Side-chain changes in a nanobody designed against an Alicyclobacillus helix-turn-helix protein

The target is a helix-turn-helix protein from Alicyclobacillus, or possibly one domain of it. Its site combines helical surface with neighboring loops and mixes nonpolar side chains with acidic ones. All structures and outcomes here come from computation, and no affinity has been measured.

Target sequence: MKLSLNVPVVKQFMQKKGWNERDLARHMGISYTTVYRAMRGQRGVGGLFVKKLMCVVGGDLALDDVVIDVTLLPGGNEIQDKG

Starting nanobody (VHH): EVQLQASGGGLVQAGGSLRLSCAASGRTEIIFTVAWFRQAPGKEREFVTAIRWLGIRTSYTDSVKGRFTISRDNAKNTVYLEMNSLKPEDTAVYYCATDLSLRSRISTSESDYDYWGQGTQVTVSS

Computed backbone of the complex, before any changes:
């Protein structure tokens, strides 16, 4: 499984909060550079990054809102809500 | 600030197929979730299916799973509902609606949806 950040959705969250990327990094407890690169696709997102992101957004967003398994991108199947 | 145009309804025989479209215009960047609801004569409006506007998550009510497919084309700001294996009990006015709120679960409550399109009639004859 290989994960990619759903940048457009993270931007929607940041816009709702009035946050720039430095604010996001501060609330996640990670460096600005890490957020900067993740938001530009310049690094993959690991489990720790995802865990910290979910601590910040989890009240408003689910995990599959903020990350995408890249094996499910065009040419694969969409994720479906099992509820 | 968001306008929705639903289209594609019509009359089909049981077992047939239809594809509905919901075109969004205006401030479409604020949309989080698009849903289809339907209202049969004499019944309350009920949730059918939804999709994240910028994500990939979908949700379906149990009675349509395996028969209906929701999809989107963001280049056209349009959500589609492909309805297959239609049954007479699918007869209803179908509405698309948008939820602008960030919610971790897709809401099935019509009161959580902010902007609504006009309905398009789907009639399935036996």
């Amino acid at each position: 499984m290989k994960l990619s950040l759903n940048v457009p959705v993270v931007k929607q969250f940041m816009q709702k909060k009035g946050w720039n990327e430095r604010d996001l990094a501060r609330h996640m407890g990670i460096s600005y550079t890490t957020v900067y690169r993740a938001m530009r696709g310049q690094r993959g997102v690991g489990g720790l990054f995802v865990k910290k992101l979910m601590c910040v957004v989890g009240g408003d967003l689910a995990l599959d809102d903020v990350v995408i398994d890249v094996t499910l991108l065009p040419g694969g199947n969409e994720i479906q809500d099992k509820g | 600030e968001v306008q929705l145009q639903a289209s594609g309804g019509g009359l089909v025989q049981a077992g047939g197929s239809l594809r509905l479209s919901c075109a969004a215009s205006g401030r479409t960047e604020i949309i989080f979730t698009v849903a289809w609801f339907r209202q049969a004569p004499g019944k309350e409006r009920e949730f059918v299916t939804a999709i994240r506007w910028l994500g990939i998550r979908t949700s379906y009510t149990d009675s349509v799973k395996g028969r209906f497919t929701i999809s989107r084309d963001n280049a056209k700001n349009t959500v589609y509902l492909e309805m297959n294996s239609l049954k007479p009990e699918d007869t209803a006015v179908y509405y698309c609606a948008t939820d602008l709120s960030l919610r971790s679960r897709i809401s099935t409550s019509e009161s959580d949806y902010d902007y609504w399109g006009q309905g398009t009639q789907v009639t399935v004859s036996s």

Numbering runs sequentially along each chain, without an antibody scheme. At the start, CDR1 makes backbone hydrogen bonds to target Q12 through E29 and I31, and sets F32 against target L61. In CDR2, R52 and R57 form salt bridges in the target's D64/D65 patch, while residues 56 to 59 follow the target's tail at I79 and D81. CDR3 runs along the target loop from D60 to A62. Every change below is in the nanobody, and each mutant is built on and compared with the working design, the best so far.

(1) L102I is predicted to be harmful. The CDR3 leucine rests against target F13, K16 and L61, whereas the isoleucine mutant has no reliable modelled pose. The two residues are equally large and nonpolar, so the cost probably lies in moving the branch closer to the backbone.

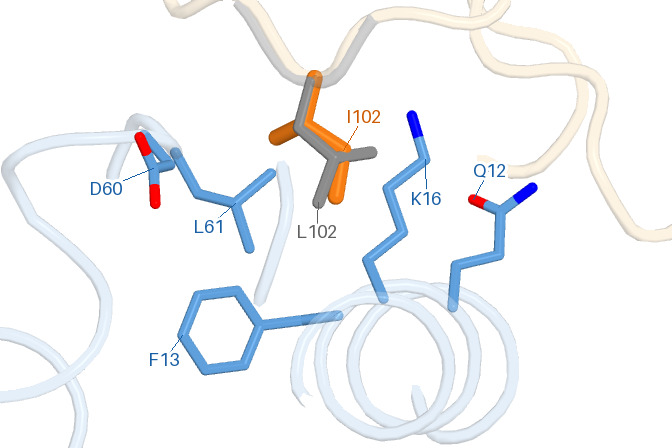
L102I beside target Q12, F13, K16 and L61, with the old side chain gray, the new one orange and target residues blue. These views use one predicted model apiece and draw its polar contacts as dashes; the description keeps to bonds found in a majority of the models.

(2) L54F gives a predicted gain and enters the working design. In CDR2, phenylalanine keeps leucine's packing on target P8 and Q12 and adds a backbone hydrogen bond to target N6. Elsewhere, F32 now reaches target V9 and L102 reaches target Q12, while R57 leaves target D81. The broad ring plausibly covers the proline better and helps seat the other loops against the helix.

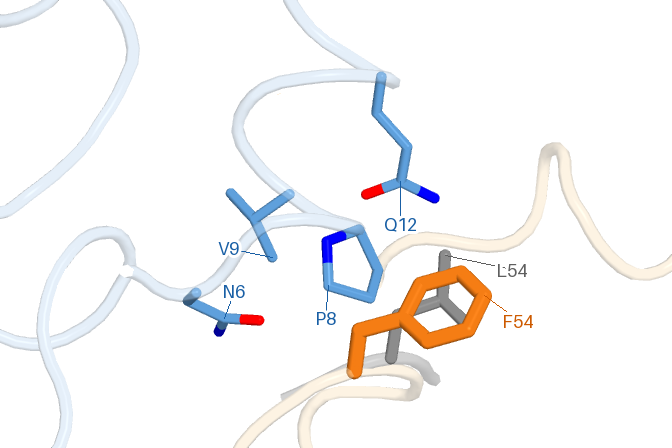
L54F with target N6, P8, V9 and Q12.

(3) I31R is predicted to bind far worse. Isoleucine hydrogen-bonds to target Q12 through its backbone, which arginine could also do, yet no dependable complex emerges. A long, charged side chain may be hard to accommodate here, or may disturb the shape of CDR1.

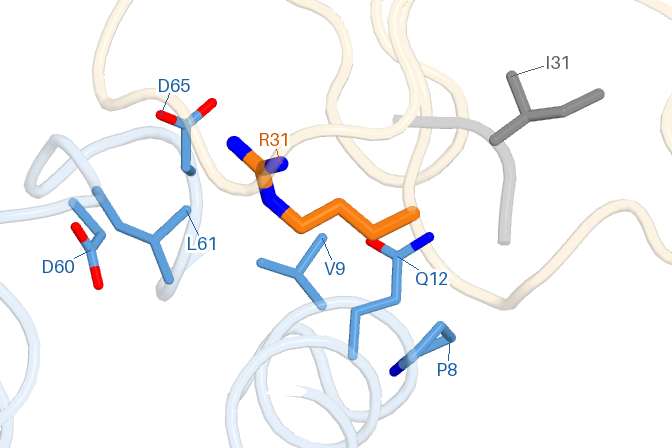
I31R laid onto the earlier design's pose, near target V9, Q12 and L61.

(4) R27K is predicted to be harmless but brings no benefit, so arginine stays. Neither side chain holds a lasting contact with the target, and the exchange preserves the positive charge in this part of CDR1.

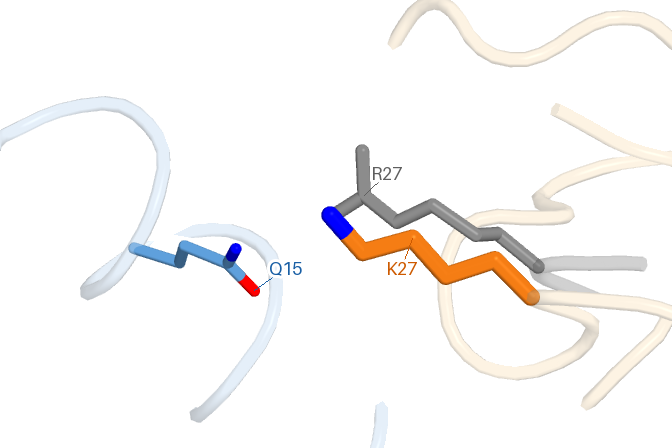
R27K with target Q15.

(5) I51A/R52M/F54Y/G55D is a large predicted loss, with no trustworthy pose. Methionine cannot replace the salt bridge from R52 to target D65. Aspartate adds bulk and charge where G55 only grazes target N6 and I68, and tyrosine alters the ring lying on target P8. I51 has no steady contact. The damage cannot be assigned to any one of these CDR2 changes.

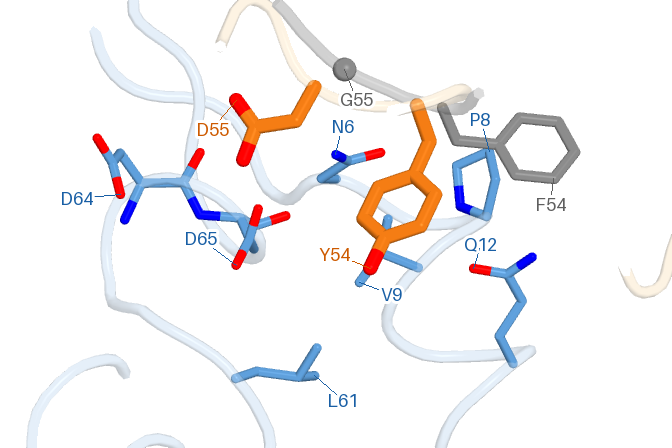
F54Y and G55D laid onto the earlier design's pose, with target N6, P8, Q12 and D65.

(6) I30A/F32V/S59D/R103L is computed to be strongly unfavorable, and its placement on the target is uncertain. Of the replaced residues, F32 is the most engaged, packing on target V9 and L61. I30 brushes target Q12, R103 brushes target D60 and D65, and S59 has no regular partner. Loss of the ring and a more negative charge near an acidic surface are both possible causes.

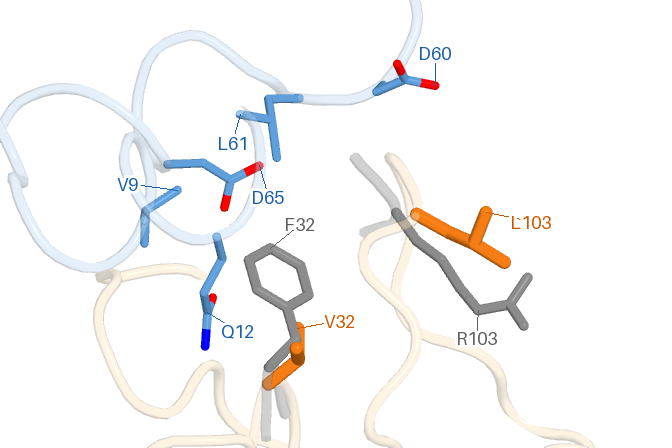
F32V and R103L with target V9, D60, L61 and D65.

(7) With F32Q alone, the nanobody is predicted to bind much worse. The packing of phenylalanine on target V9 and L61 gives way to a complex that cannot be modelled with confidence. A flexible, polar amide is presumably a poor cover for these aliphatic side chains.

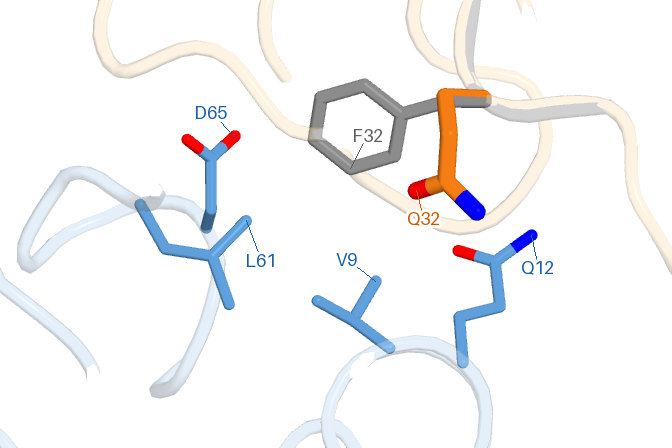
F32Q laid onto the earlier design's pose, beside target V9 and L61.

(8) E29Q/F32K/T58D/S104N is predicted to be very harmful and yields no credible pose. Lysine brings a charge to the nonpolar contact of F32. Asparagine enlarges S104, which lies on target L61 and pairs backbone to backbone with target D60. E29 bonds to target Q12 through its backbone, and T58 has no steady contact by this stage. Mutant 7 makes position 32 a suspect, although no change is isolated here.

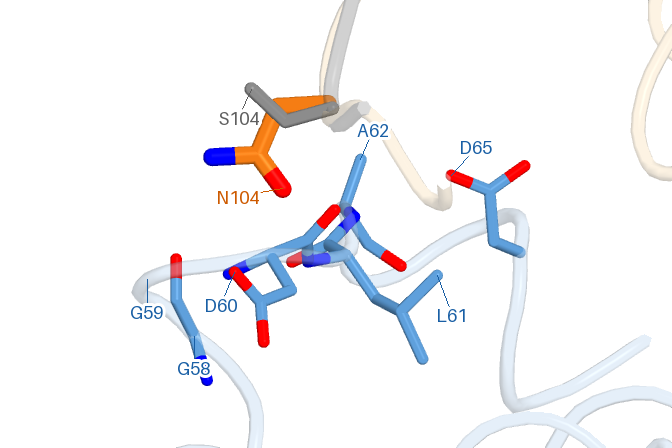
S104N laid onto the earlier design's pose, along target D60, L61 and A62.

(9) I56L produces a large predicted gain and is carried forward. Isoleucine at this CDR2 position only skims target L72, whereas leucine packs against target I68 and L73. Branching one carbon farther from the backbone apparently lets the side chain reach a nonpolar patch that its isomer misses.

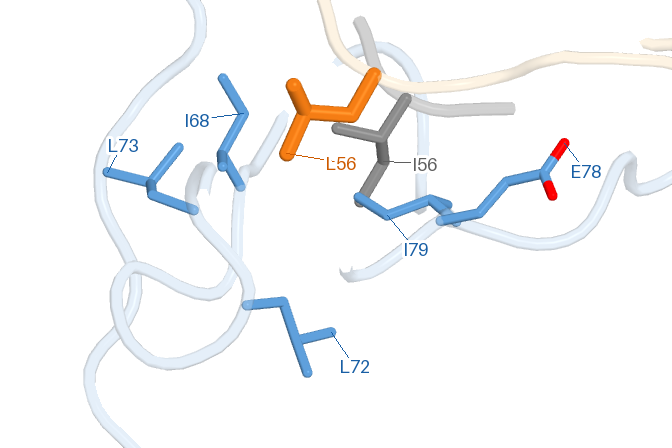
I56L with target I68, L72 and L73.

(10) L102I, now tried alongside F54 and L56, is again computed to be unfavorable. Isoleucine retains leucine's contacts with target Q12, F13 and L61, and also touches target K16 and D60. The contacts therefore do not explain the loss. As in mutant 1, the shape of the side chain may matter more than how many neighbors it touches.

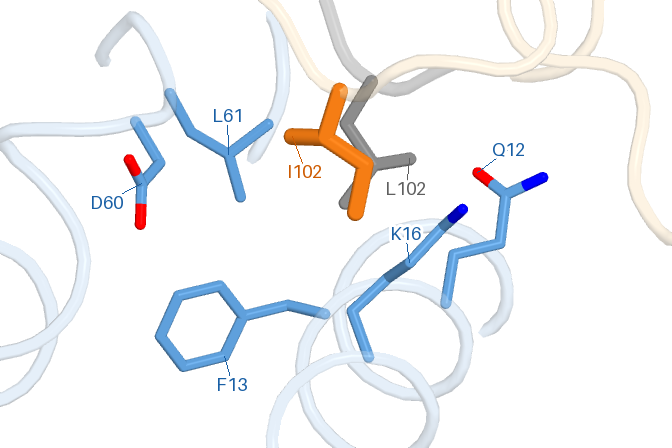
L102I among target Q12, F13, K16, D60 and L61.

(11) R57Y is predicted to bind far worse, and the model no longer settles on a pose. Arginine lies against target D64 and forms a salt bridge with target D65. Tyrosine offers bulk and a hydroxyl but no positive charge, which this acidic patch appears to need.

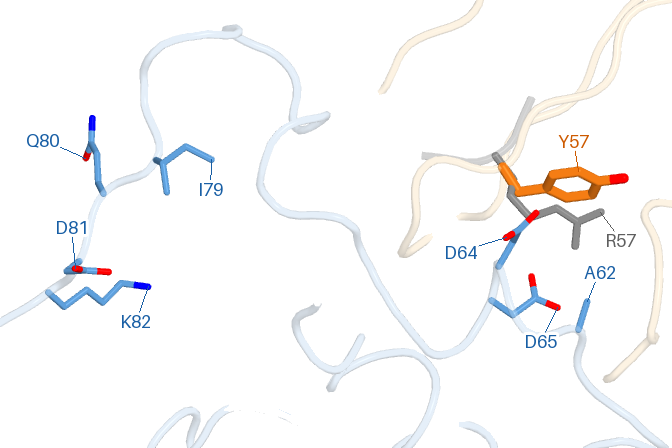
R57Y with target A62, D64 and D65.

(12) R57E is also a large predicted loss, again without a reliable pose. Glutamate removes the salt bridge to target D65 and would place a carboxylate beside that residue and target D64. Repulsion may contribute, but since neutral tyrosine also fares badly, losing arginine may be enough.

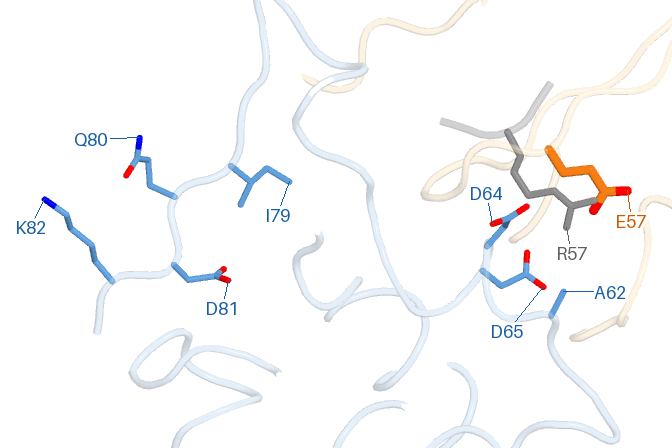
R57E with target A62, D64 and D65.

(13) E29S/I30Q/S59R/R105Q is predicted to be helpful, and all four changes join the working design. The pose shifts, although the contacts at these positions stay the same. Residue 29 keeps its backbone hydrogen bond to target Q12, residue 30 still just brushes that glutamine, and residues 59 and 105 remain without steady partners. The contacts do not account for the gain, and no single change can be credited.

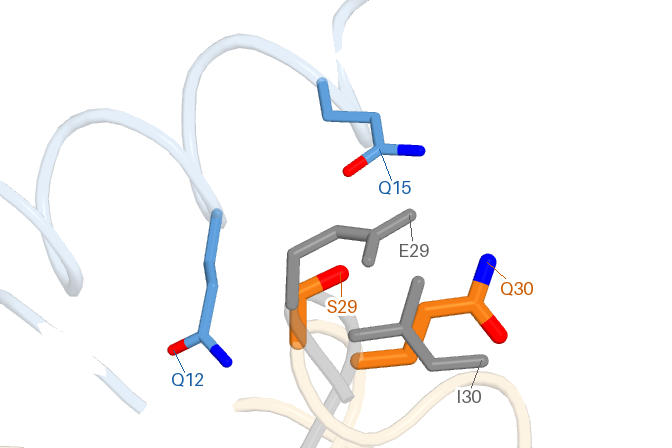
E29S and I30Q near target Q12 and Q15.

(14) F32W/R57V/L100G/L102F is computed to be highly unfavorable, leaving no convincing complex. It enlarges both F32 and L102, which share target L61, and removes the salt bridge from R57 to target D65. L100 has no steady target contact, but glycine could loosen CDR3. The loss of R57 might suffice, so this mutant says little about the larger rings.

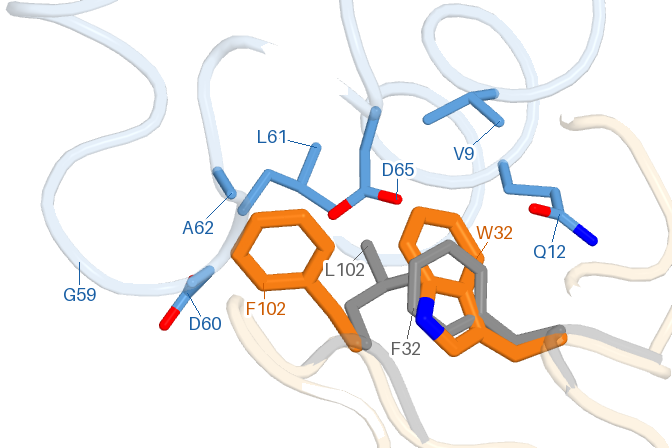
L102F and F32W laid onto the earlier design's pose, around target V9, Q12 and L61.

(15) S29Y leads to a predicted loss. The backbone hydrogen bond to target Q12 survives and tyrosine finds no new partner, so the contacts leave the result unexplained. A bulky ring may simply suit this part of CDR1 less well than serine.

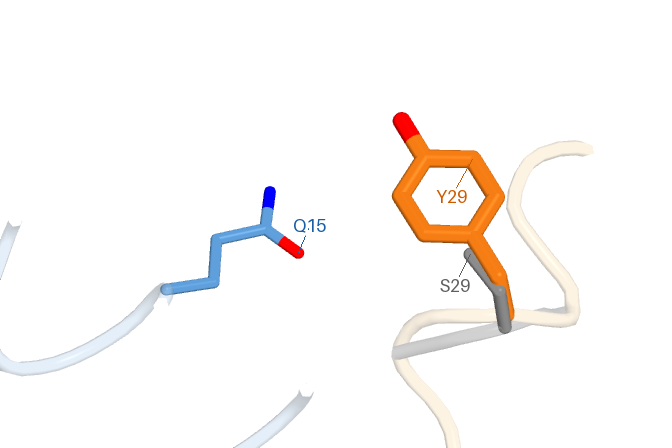
S29Y with target Q15.

(16) F32V, this time on its own, is predicted to be very harmful. Valine loses the packing on target V9 and L61 and only grazes target Q12 and K16. The pose moves: L102 trades target Q12 for D60, and S104 loses its backbone hydrogen bond to target D60. With mutant 7, this suggests that position 32 needs reach as well as nonpolar character, and that it helps hold CDR3 in place.

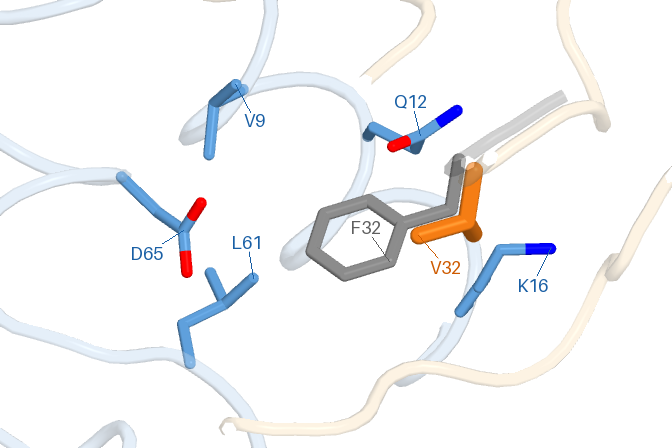
F32V with target V9, Q12, K16 and L61.

(17) F54Y is computed to be neutral, and phenylalanine is retained. Tyrosine preserves the packing on target P8 and Q12 and the backbone hydrogen bond to target N6. The shared ring seems to do the work, and the loss in mutant 5 probably involves that mutant's other changes.

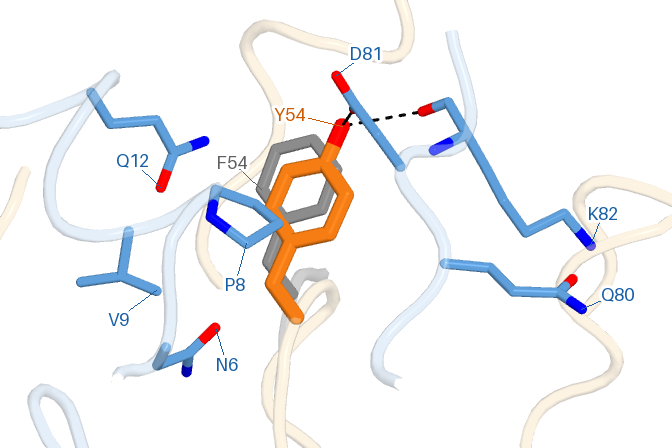
F54Y with target N6, P8, V9 and Q12.

(18) L102P is predicted to bind much worse. Proline still meets target K16 and L61 but loses leucine's contacts with target Q12 and F13. The pose shifts, and S104 parts from target A62. Proline is shorter and constrains the backbone, so both it and isoleucine may lack the shape and freedom that let leucine fit.

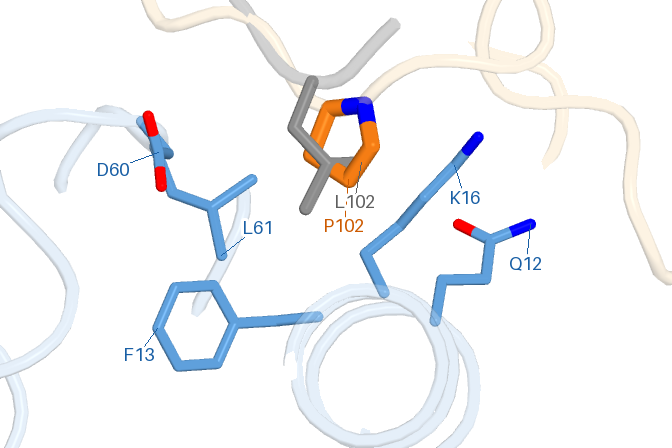
L102P with target Q12, F13, K16 and L61.

(19) I31Q/F32H/F54A/R57S is a severe predicted loss with no dependable pose. It makes I31, beside target Q12, and F32, on target V9 and L61, more polar. It also strips the ring from target P8 and the salt bridge from target D65. Positions 31, 32 and 57 have each proved sensitive alone, so several changes may share the cost.

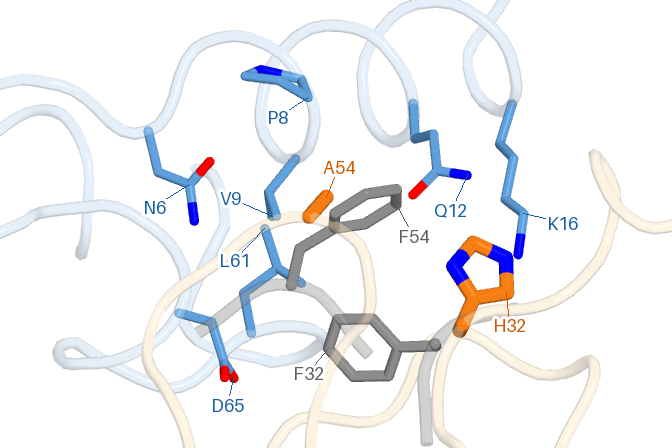
F54A and F32H with target P8, V9, Q12 and L61.

The best design overall is mutant 13, which differs from the start by E29S/I30Q/L54F/I56L/S59R/R105Q. It is predicted to bind far better than the starting nanobody, and its interface is modelled with confidence.

Final sequence: EVQLQASGGGLVQAGGSLRLSCAASGRTSQIFTVAWFRQAPGKEREFVTAIRWFGLRTRYTDSVKGRFTISRDNAKNTVYLEMNSLKPEDTAVYYCATDLSLRSQISTSESDYDYWGQGTQVTVSS

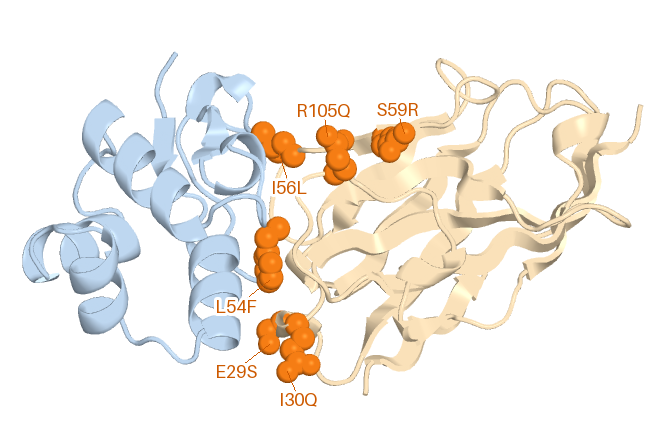
The final complex, with the target pale blue, the nanobody pale orange and side chains that differ from the start as orange spheres.

Against this target, the predictions favor closely fitted nonpolar side chains next to positive charge. They favor phenylalanine at nanobody position 32 on target V9 and L61, phenylalanine or tyrosine at 54 on target P8 and Q12, leucine at 56 on target I68 and L73, and leucine at 102 among target Q12, F13, K16 and L61. Arginine is favored at 57 for the salt bridge to target D65, which R52 also engages, although R52 is never changed alone. Backbone hydrogen bonds complete the modelled interface, from nanobody residues 29 and 31 to target Q12, from 54 to target N6, and from 103 and 104 to target D60. The predictions argue against small or polar residues at 32, tyrosine or glutamate at 57, isoleucine at 56 or 102, proline at 102, arginine at 31 and tyrosine at 29.